Biochemist: This site on a DNA alkylation repair protein from Actinomycetota mixes greasy helical surfaces with charged side chains and an exposed loop backbone. How does a 74-residue minibinder cover the hydrocarbon while satisfying the polar groups?

The target is: MTSDGNPFSRFRRALETGNPALVTAAALELPRIALDDALRICLVLRGEDAARYERAAVGWLGRFALEARGVTIDDLRRAADALDSLPGQPVEAMERLQRLCLAHGVG

The starting binder is: MKKKKIILSELPEEYKKNGTRAEKYYLLIKNIKKSIDFDEENPADRKLLEFLERLYESIKNSKDIDFKILGKSR

Co-folded model of the target and the binder:
Amino acid sequence: MTSDGNPFSRFRRALETGNPALVTAAALELPRIALDDALRICLVLRGEDAARYERAAVGWLGRFALEARGVTIDDLRRAADALDSLPGQPVEAMERLQRLCLAHGVG
Amino acid sequence: MKKKKIILSELPEEYKKNGTRAEKYYLLIKNIKKSIDFDEENPADRKLLEFLERLYESIKNSKDIDFKILGKSR
């Protein structure tokens, strides 16, 4: 009923802005963040300084490694390579990462 | 002589239910180091391991806002 107070609605709107500070603040209010939404946070952070992006990307990679089904180190290499390419090739990298998630039962 | 491929998400049963995030990432790092597919001479593998060790240290401290947000699992 009161959708303006809904933290998921605020988070989705923050994602649309592409503003790292707004996305971070909105994400803090969420009780859980799906792995796909965590990937979209990395996408928003791709323009920040390299150290911040790397920390976010590594955080996502750690979740993928523990949550996805049947992950080997080859899968981590593929995910890490895609995350390294995300700042320069965001559309292609997102598709590669989403395909990896689908292949390993997460999203 | 031949080492075994390791599924990184397979943790001992006692850690699946009761393990802290830090314990799970510690075991993940150990599984990577045990895997026959891990190659210490490969710069990409060393970088991956270094990144995961940094993640483990950050989780232990619980100070990085981005790690807190990204760690909000289902």
């Amino acid at each position: 009923m009161t959708s303006d107070g809904n933290p998921f609605s605020r988070f989705r709107r923050a994602l649309e802005t592409g503003n790292p500070a707004l996305v971070t603040a909105a994400a803090l209010e969420l009780p859980r963040i799906a792995l796909d939404d965590a990937l979209r946070i990395c996408l928003v952070l791709r323009g920040e300084d390299a150290a911040r992006y790397e920390r976010a990307a590594v955080g996502w990679l750690g979740r993928f490694a523990l949550e996805a089904r049947g992950v080997t180190i080859d899968d981590l290499r593929r995910a890490a390579d895609a995350l390294d390419s995300l700042p320069g090739q965001p559309v292609e990298a997102m598709e590669r990462l989403q395909r990896l998630c689908l292949a390993h039962g997460v999203g | 002589m031949k080492k075994k491929k390791i599924i990184l998400s397979e943790l001992p049963e006692e850690y699946k239910k009761n393990g802290t995030r830090a314990e799970k990432y510690y075991l993940l790092i150990k599984n990577i180091k045990k895997s026959i597919d891990f190659d210490e001479e490969n710069p990409a593998d060393r970088k991956l391991l270094e990144f995961l060790e940094r993640l483990y240290e950050s989780i232990k401290n619980s100070k990085d806002i981005d790690f807190k947000i990204l760690g909000k699992s289902r």

Structural biologist: Every verdict on binding comes from scoring a predicted interface, so structures and outcomes alike are computed, not measured. Each mutant is compared with the parent sequence, the best design up to that point.

Biochemist: What does D39G+I69T do to the binder?

Structural biologist: It is predicted to bind far worse. Binder I69 rests against target T24, A27 and L28, while loop residue D39 grazes target R77. The mutant cannot be placed reliably, so neither change can be singled out.

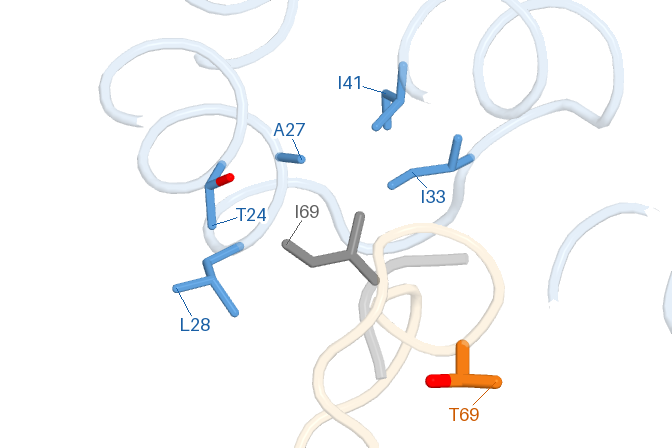
I69T, overlaid on the earlier pose, with the old side chain gray, the new orange, and target residues including T24, A27 and L28 blue. In every panel, a dashed line is a polar contact in that particular model; the description keeps to bonds found in a majority of the models.

Biochemist: And S35D?

Structural biologist: The modelled interface improves, and this becomes the parent sequence. Either loop residue only brushes target I73, so the benefit may be indirect: elsewhere, binder K5 gains a salt bridge to target D74.

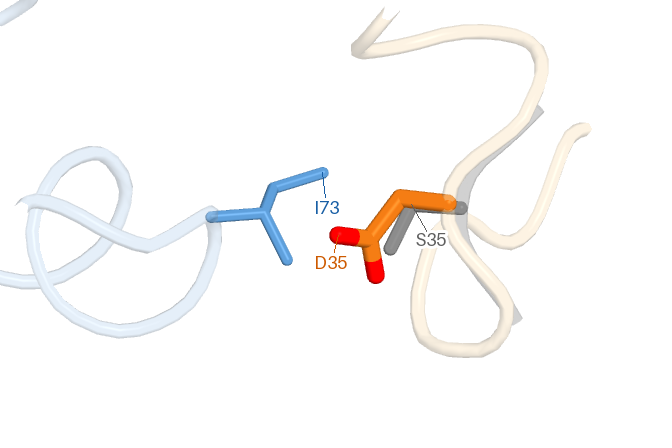
S35D beside target I73.

Biochemist: What about S9N+L48I?

Structural biologist: That mutant is predicted to bind far better, and both changes carry forward. In the binder's loop, serine hydrogen-bonds to the backbone of target A68, G70 and V71; the longer asparagine bonds to that of A65, L66 and A68. In binder helix 3, leucine touches target L61 and L76, whereas isoleucine meets I73, L76, R77 and A80. This pair alone cannot divide the credit.

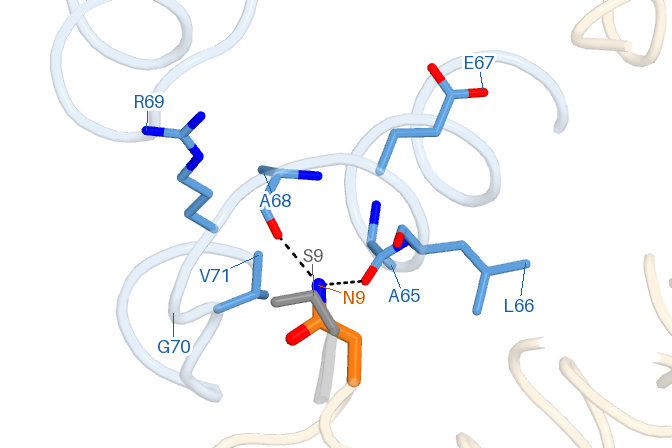
S9N alongside target residues A65 through V71.

Biochemist: What happens with the reversal N9S?

Structural biologist: It is inferior by the score, so N9 stays. Serine resumes its earlier hydrogen bonds, and binder L8 loses some packing. With I48 held constant, this isolates a contribution from asparagine, whose amide probably suits the backbone at the end of the target helix.

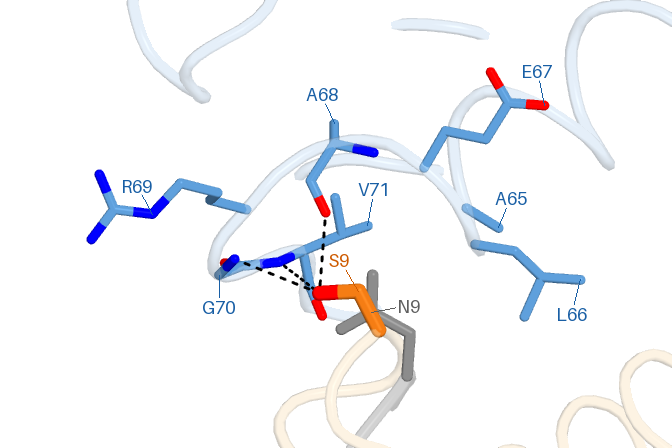
N9S alongside target residues A65 through V71.

Biochemist: How does Y15K fare?

Structural biologist: Predicted binding is about the same, and the change is not kept. Neither side chain at this helix 1 position makes lasting contact with the target.

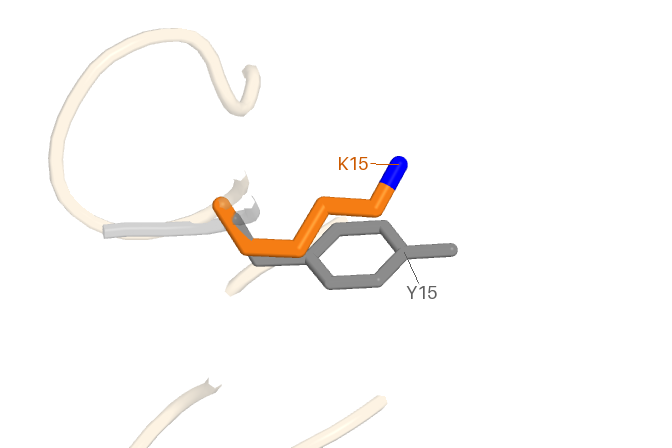
Y15K, with no target residue near enough to draw.

Biochemist: And Y25H, in helix 2?

Structural biologist: It is roughly level by the score, so tyrosine remains. Histidine keeps the packing against target G62 and L66 but drops the hydrogen bonds to the backbone of G62 and R63. A ring may suffice, or contacts gained elsewhere may compensate.

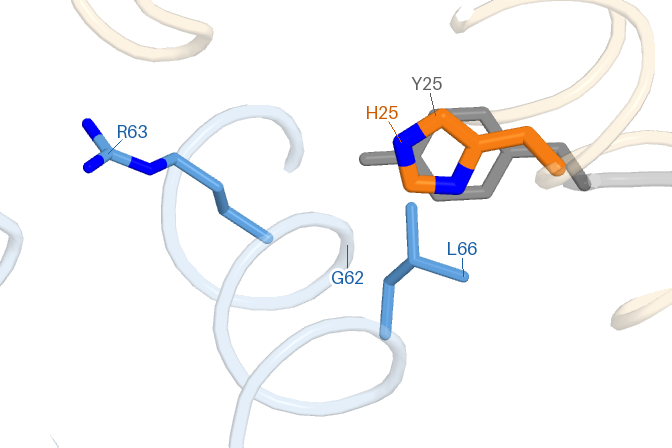
Y25H with target G62, R63 and L66.

Biochemist: What does the larger ring of F67W do?

Structural biologist: The mutant is about as likely to bind, by the model, and is set aside. Phenylalanine in binder helix 4 lies against target R55, V58 and G59, while tryptophan finds no consistent partner. The contacts don't explain why that loss is tolerated.

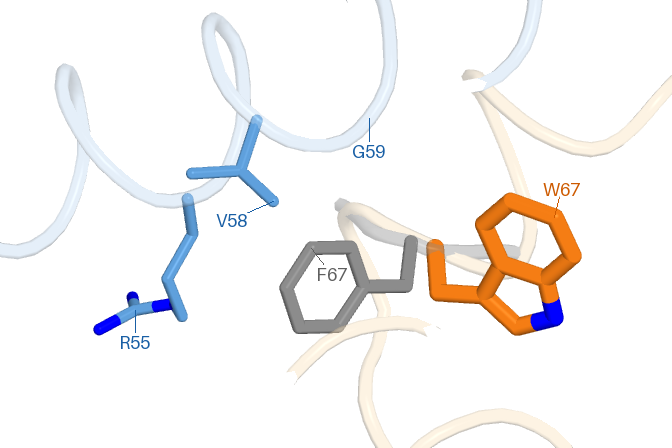
F67W with target R55, V58 and G59.

Biochemist: How about D66W+R74Q?

Structural biologist: Predicted binding hardly moves, and the parent sequence stands. Binder D66, in helix 4, forms salt bridges with target R52 and R55. Tryptophan instead lies against both arginines plus target I41 and L45, perhaps trading charge pairing for burial. The binder's terminal residue 74 only skims the target either way.

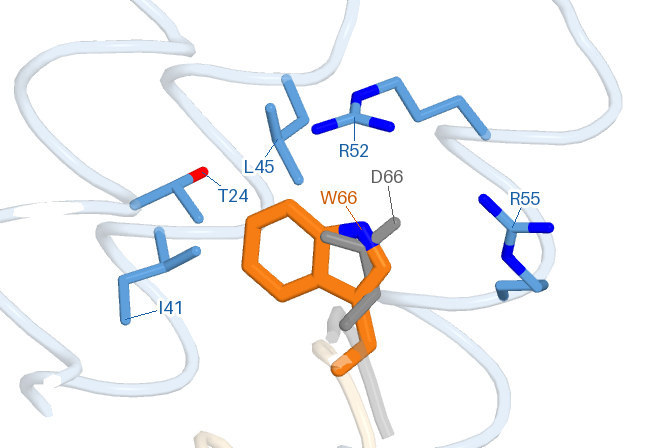
D66W among target I41, L45, R52 and R55.

Biochemist: Back at position 35, what about D35L?

Structural biologist: It is predicted to diminish binding, so aspartate stays. Leucine makes fuller contact with target I73, yet binder I48 loses target A80. Since aspartate outranks both serine and leucine, its effect on the loop may matter more than direct packing.

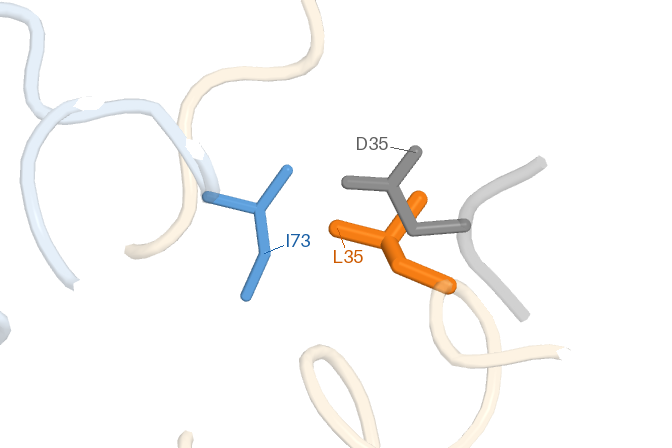
D35L beside target I73.

Biochemist: And S73D, in the binder's tail?

Structural biologist: The score is essentially unchanged, and serine is retained. Both residues touch target R63. Aspartate loses a backbone hydrogen bond with target R32 and sits near the like charge of target E67, apparently at little cost.

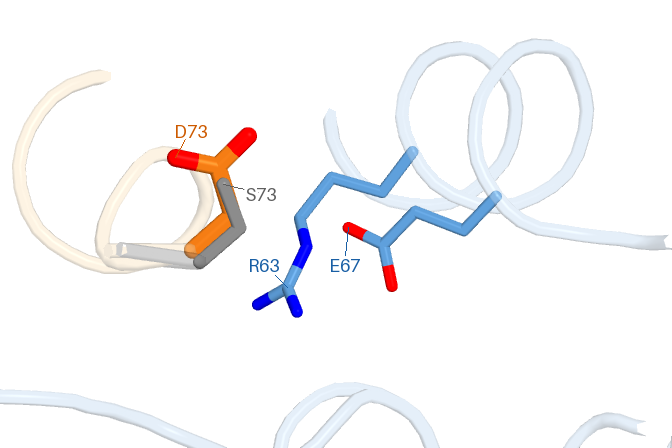
S73D with target R63 and E67.

Biochemist: What comes of I69V?

Structural biologist: It is predicted to bind about equally well and isn't adopted. One carbon shorter, valine in helix 4 loses target T24 but still covers A27 and L28.

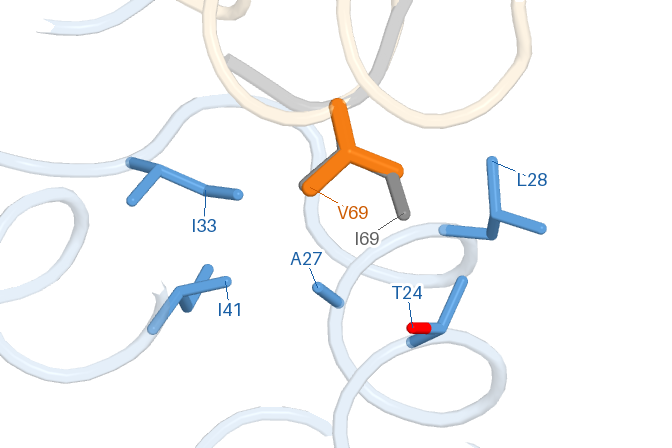
I69V near target T24, A27 and L28.

Biochemist: And L55T+I65Y?

Structural biologist: The modelled interface deteriorates, so both are dropped. Binder I65, in helix 4, sits against target T24 and L28, while tyrosine holds no stable contact. Position 55 in helix 3 only grazes target V58 before and after. Either change could be responsible.

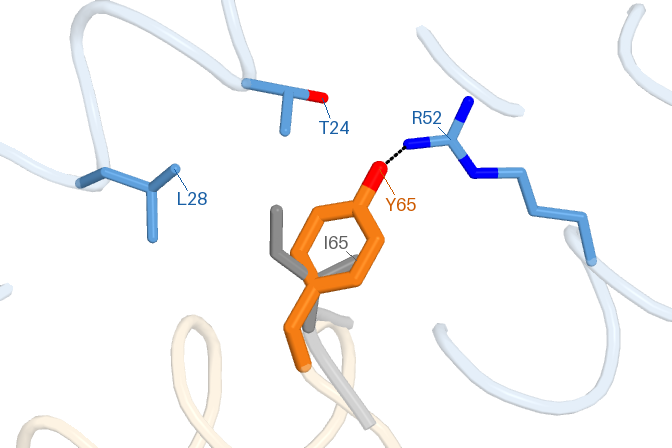
I65Y near target T24, L28 and R52.

Biochemist: What about I65N+I69T?

Structural biologist: By the score it is comparable, leaving the parent sequence in place. Asparagine gives up target T24 and L28, and threonine merely brushes A27, L28 and I33. Neither isoleucine's packing therefore seems essential. That casts suspicion on D39G in the earlier pair, though the surrounding sequence differs.

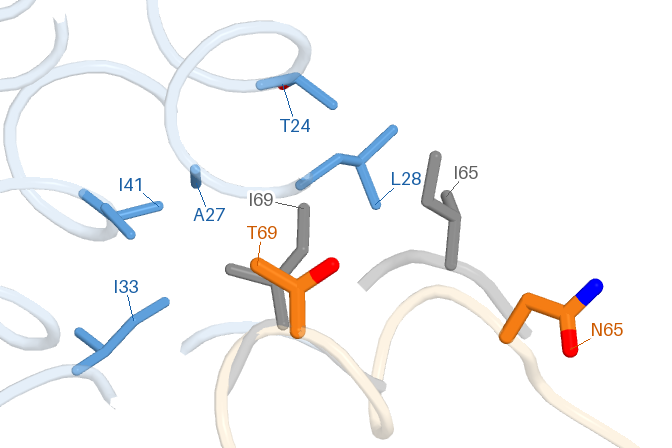
I65N+I69T near target T24, A27, L28 and I33.

Biochemist: How does L8E turn out?

Structural biologist: It is far less likely to bind, by the model, and is rejected. Binder L8 nestles among target V71, T72, I73 and L76, and its loop backbone hydrogen-bonds to that of V71. Glutamate keeps none of this, and binder neighbours I7 and N9 lose packing too. Burying a carboxylate in that mostly nonpolar patch is probably too costly.

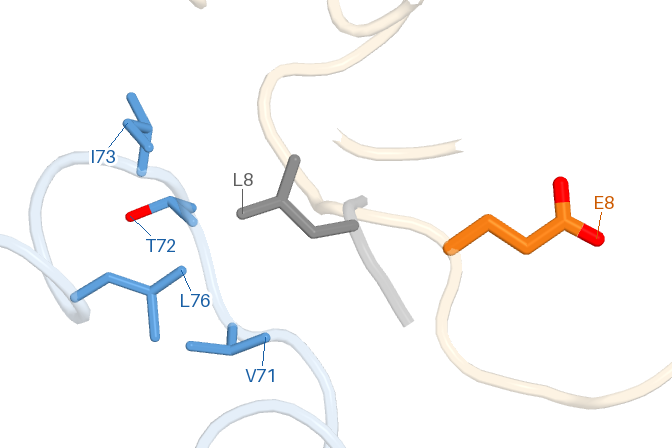
L8E with target V71, T72, I73 and L76.

Biochemist: And K72L?

Structural biologist: That change is predicted to boost binding and joins the parent sequence. Lysine in the binder's tail lies along target L28, R32 and I33, with hydrogen bonds to the backbone of L30 and I33. Leucine instead settles on target G59 and R63, while binder I69 gains target I41. Other contacts are lost, so the benefit may reflect a broader reseating of this end.

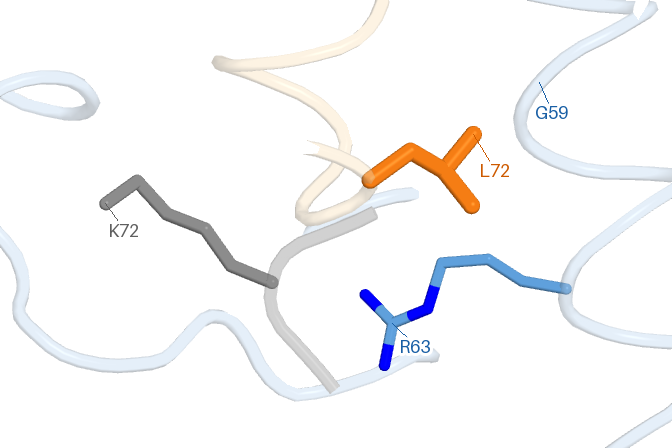
K72L with target G59 and R63, the old binder overlaid on the new pose.

Biochemist: What does D45T do?

Structural biologist: The mutant is far inferior by the score, so aspartate is kept. Binder D45, in helix 3, forms a salt bridge with target R77. Threonine offers only a neutral hydrogen bond, and binder I48 loses target I73. The charge itself appears important.

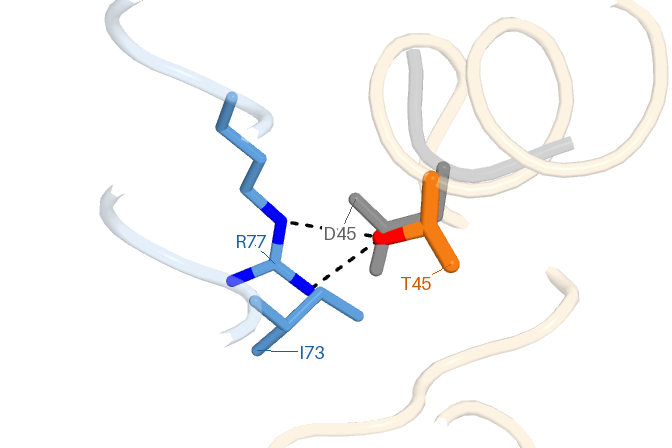
D45T with target I73 and R77.

Biochemist: Which design comes out on top?

Structural biologist: S9N+S35D+L48I+K72L, which has a confidently modelled interface and is predicted to bind far better than the start.

Its sequence is: MKKKKIILNELPEEYKKNGTRAEKYYLLIKNIKKDIDFDEENPADRKILEFLERLYESIKNSKDIDFKILGLSR

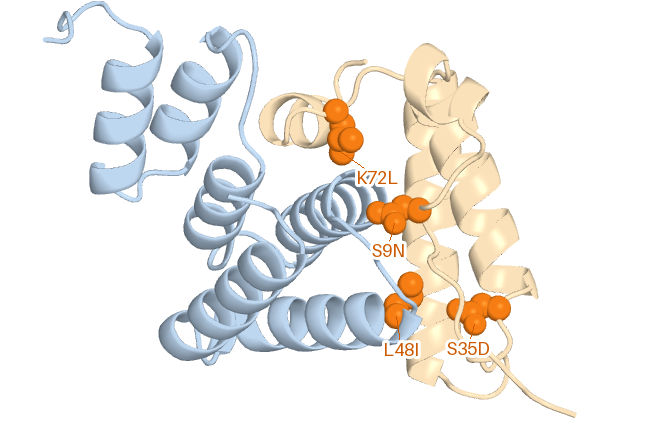
The final complex, with the target pale blue, the binder pale orange and side chains that differ from the start as orange spheres.

Biochemist: So what does this target want from a binder?

Structural biologist: The predictions favor hydrophobic L8 against target V71, I73 and L76, the N9 amide against the adjoining target backbone, and acidic D45 opposite target R77. They also favor nonpolar L72 by target G59 and R63, and aspartate at binder position 35. Binder I48 fits against target I73 through A80, though its separate contribution is less certain. Binder positions 15, 25, 67, 69 and 73 tolerate the single changes tried. The predictions argue against a carboxylate at 8, shortening 9 to serine, leucine at 35 and removing the charge at 45, as well as the pairs D39G+I69T and L55T+I65Y.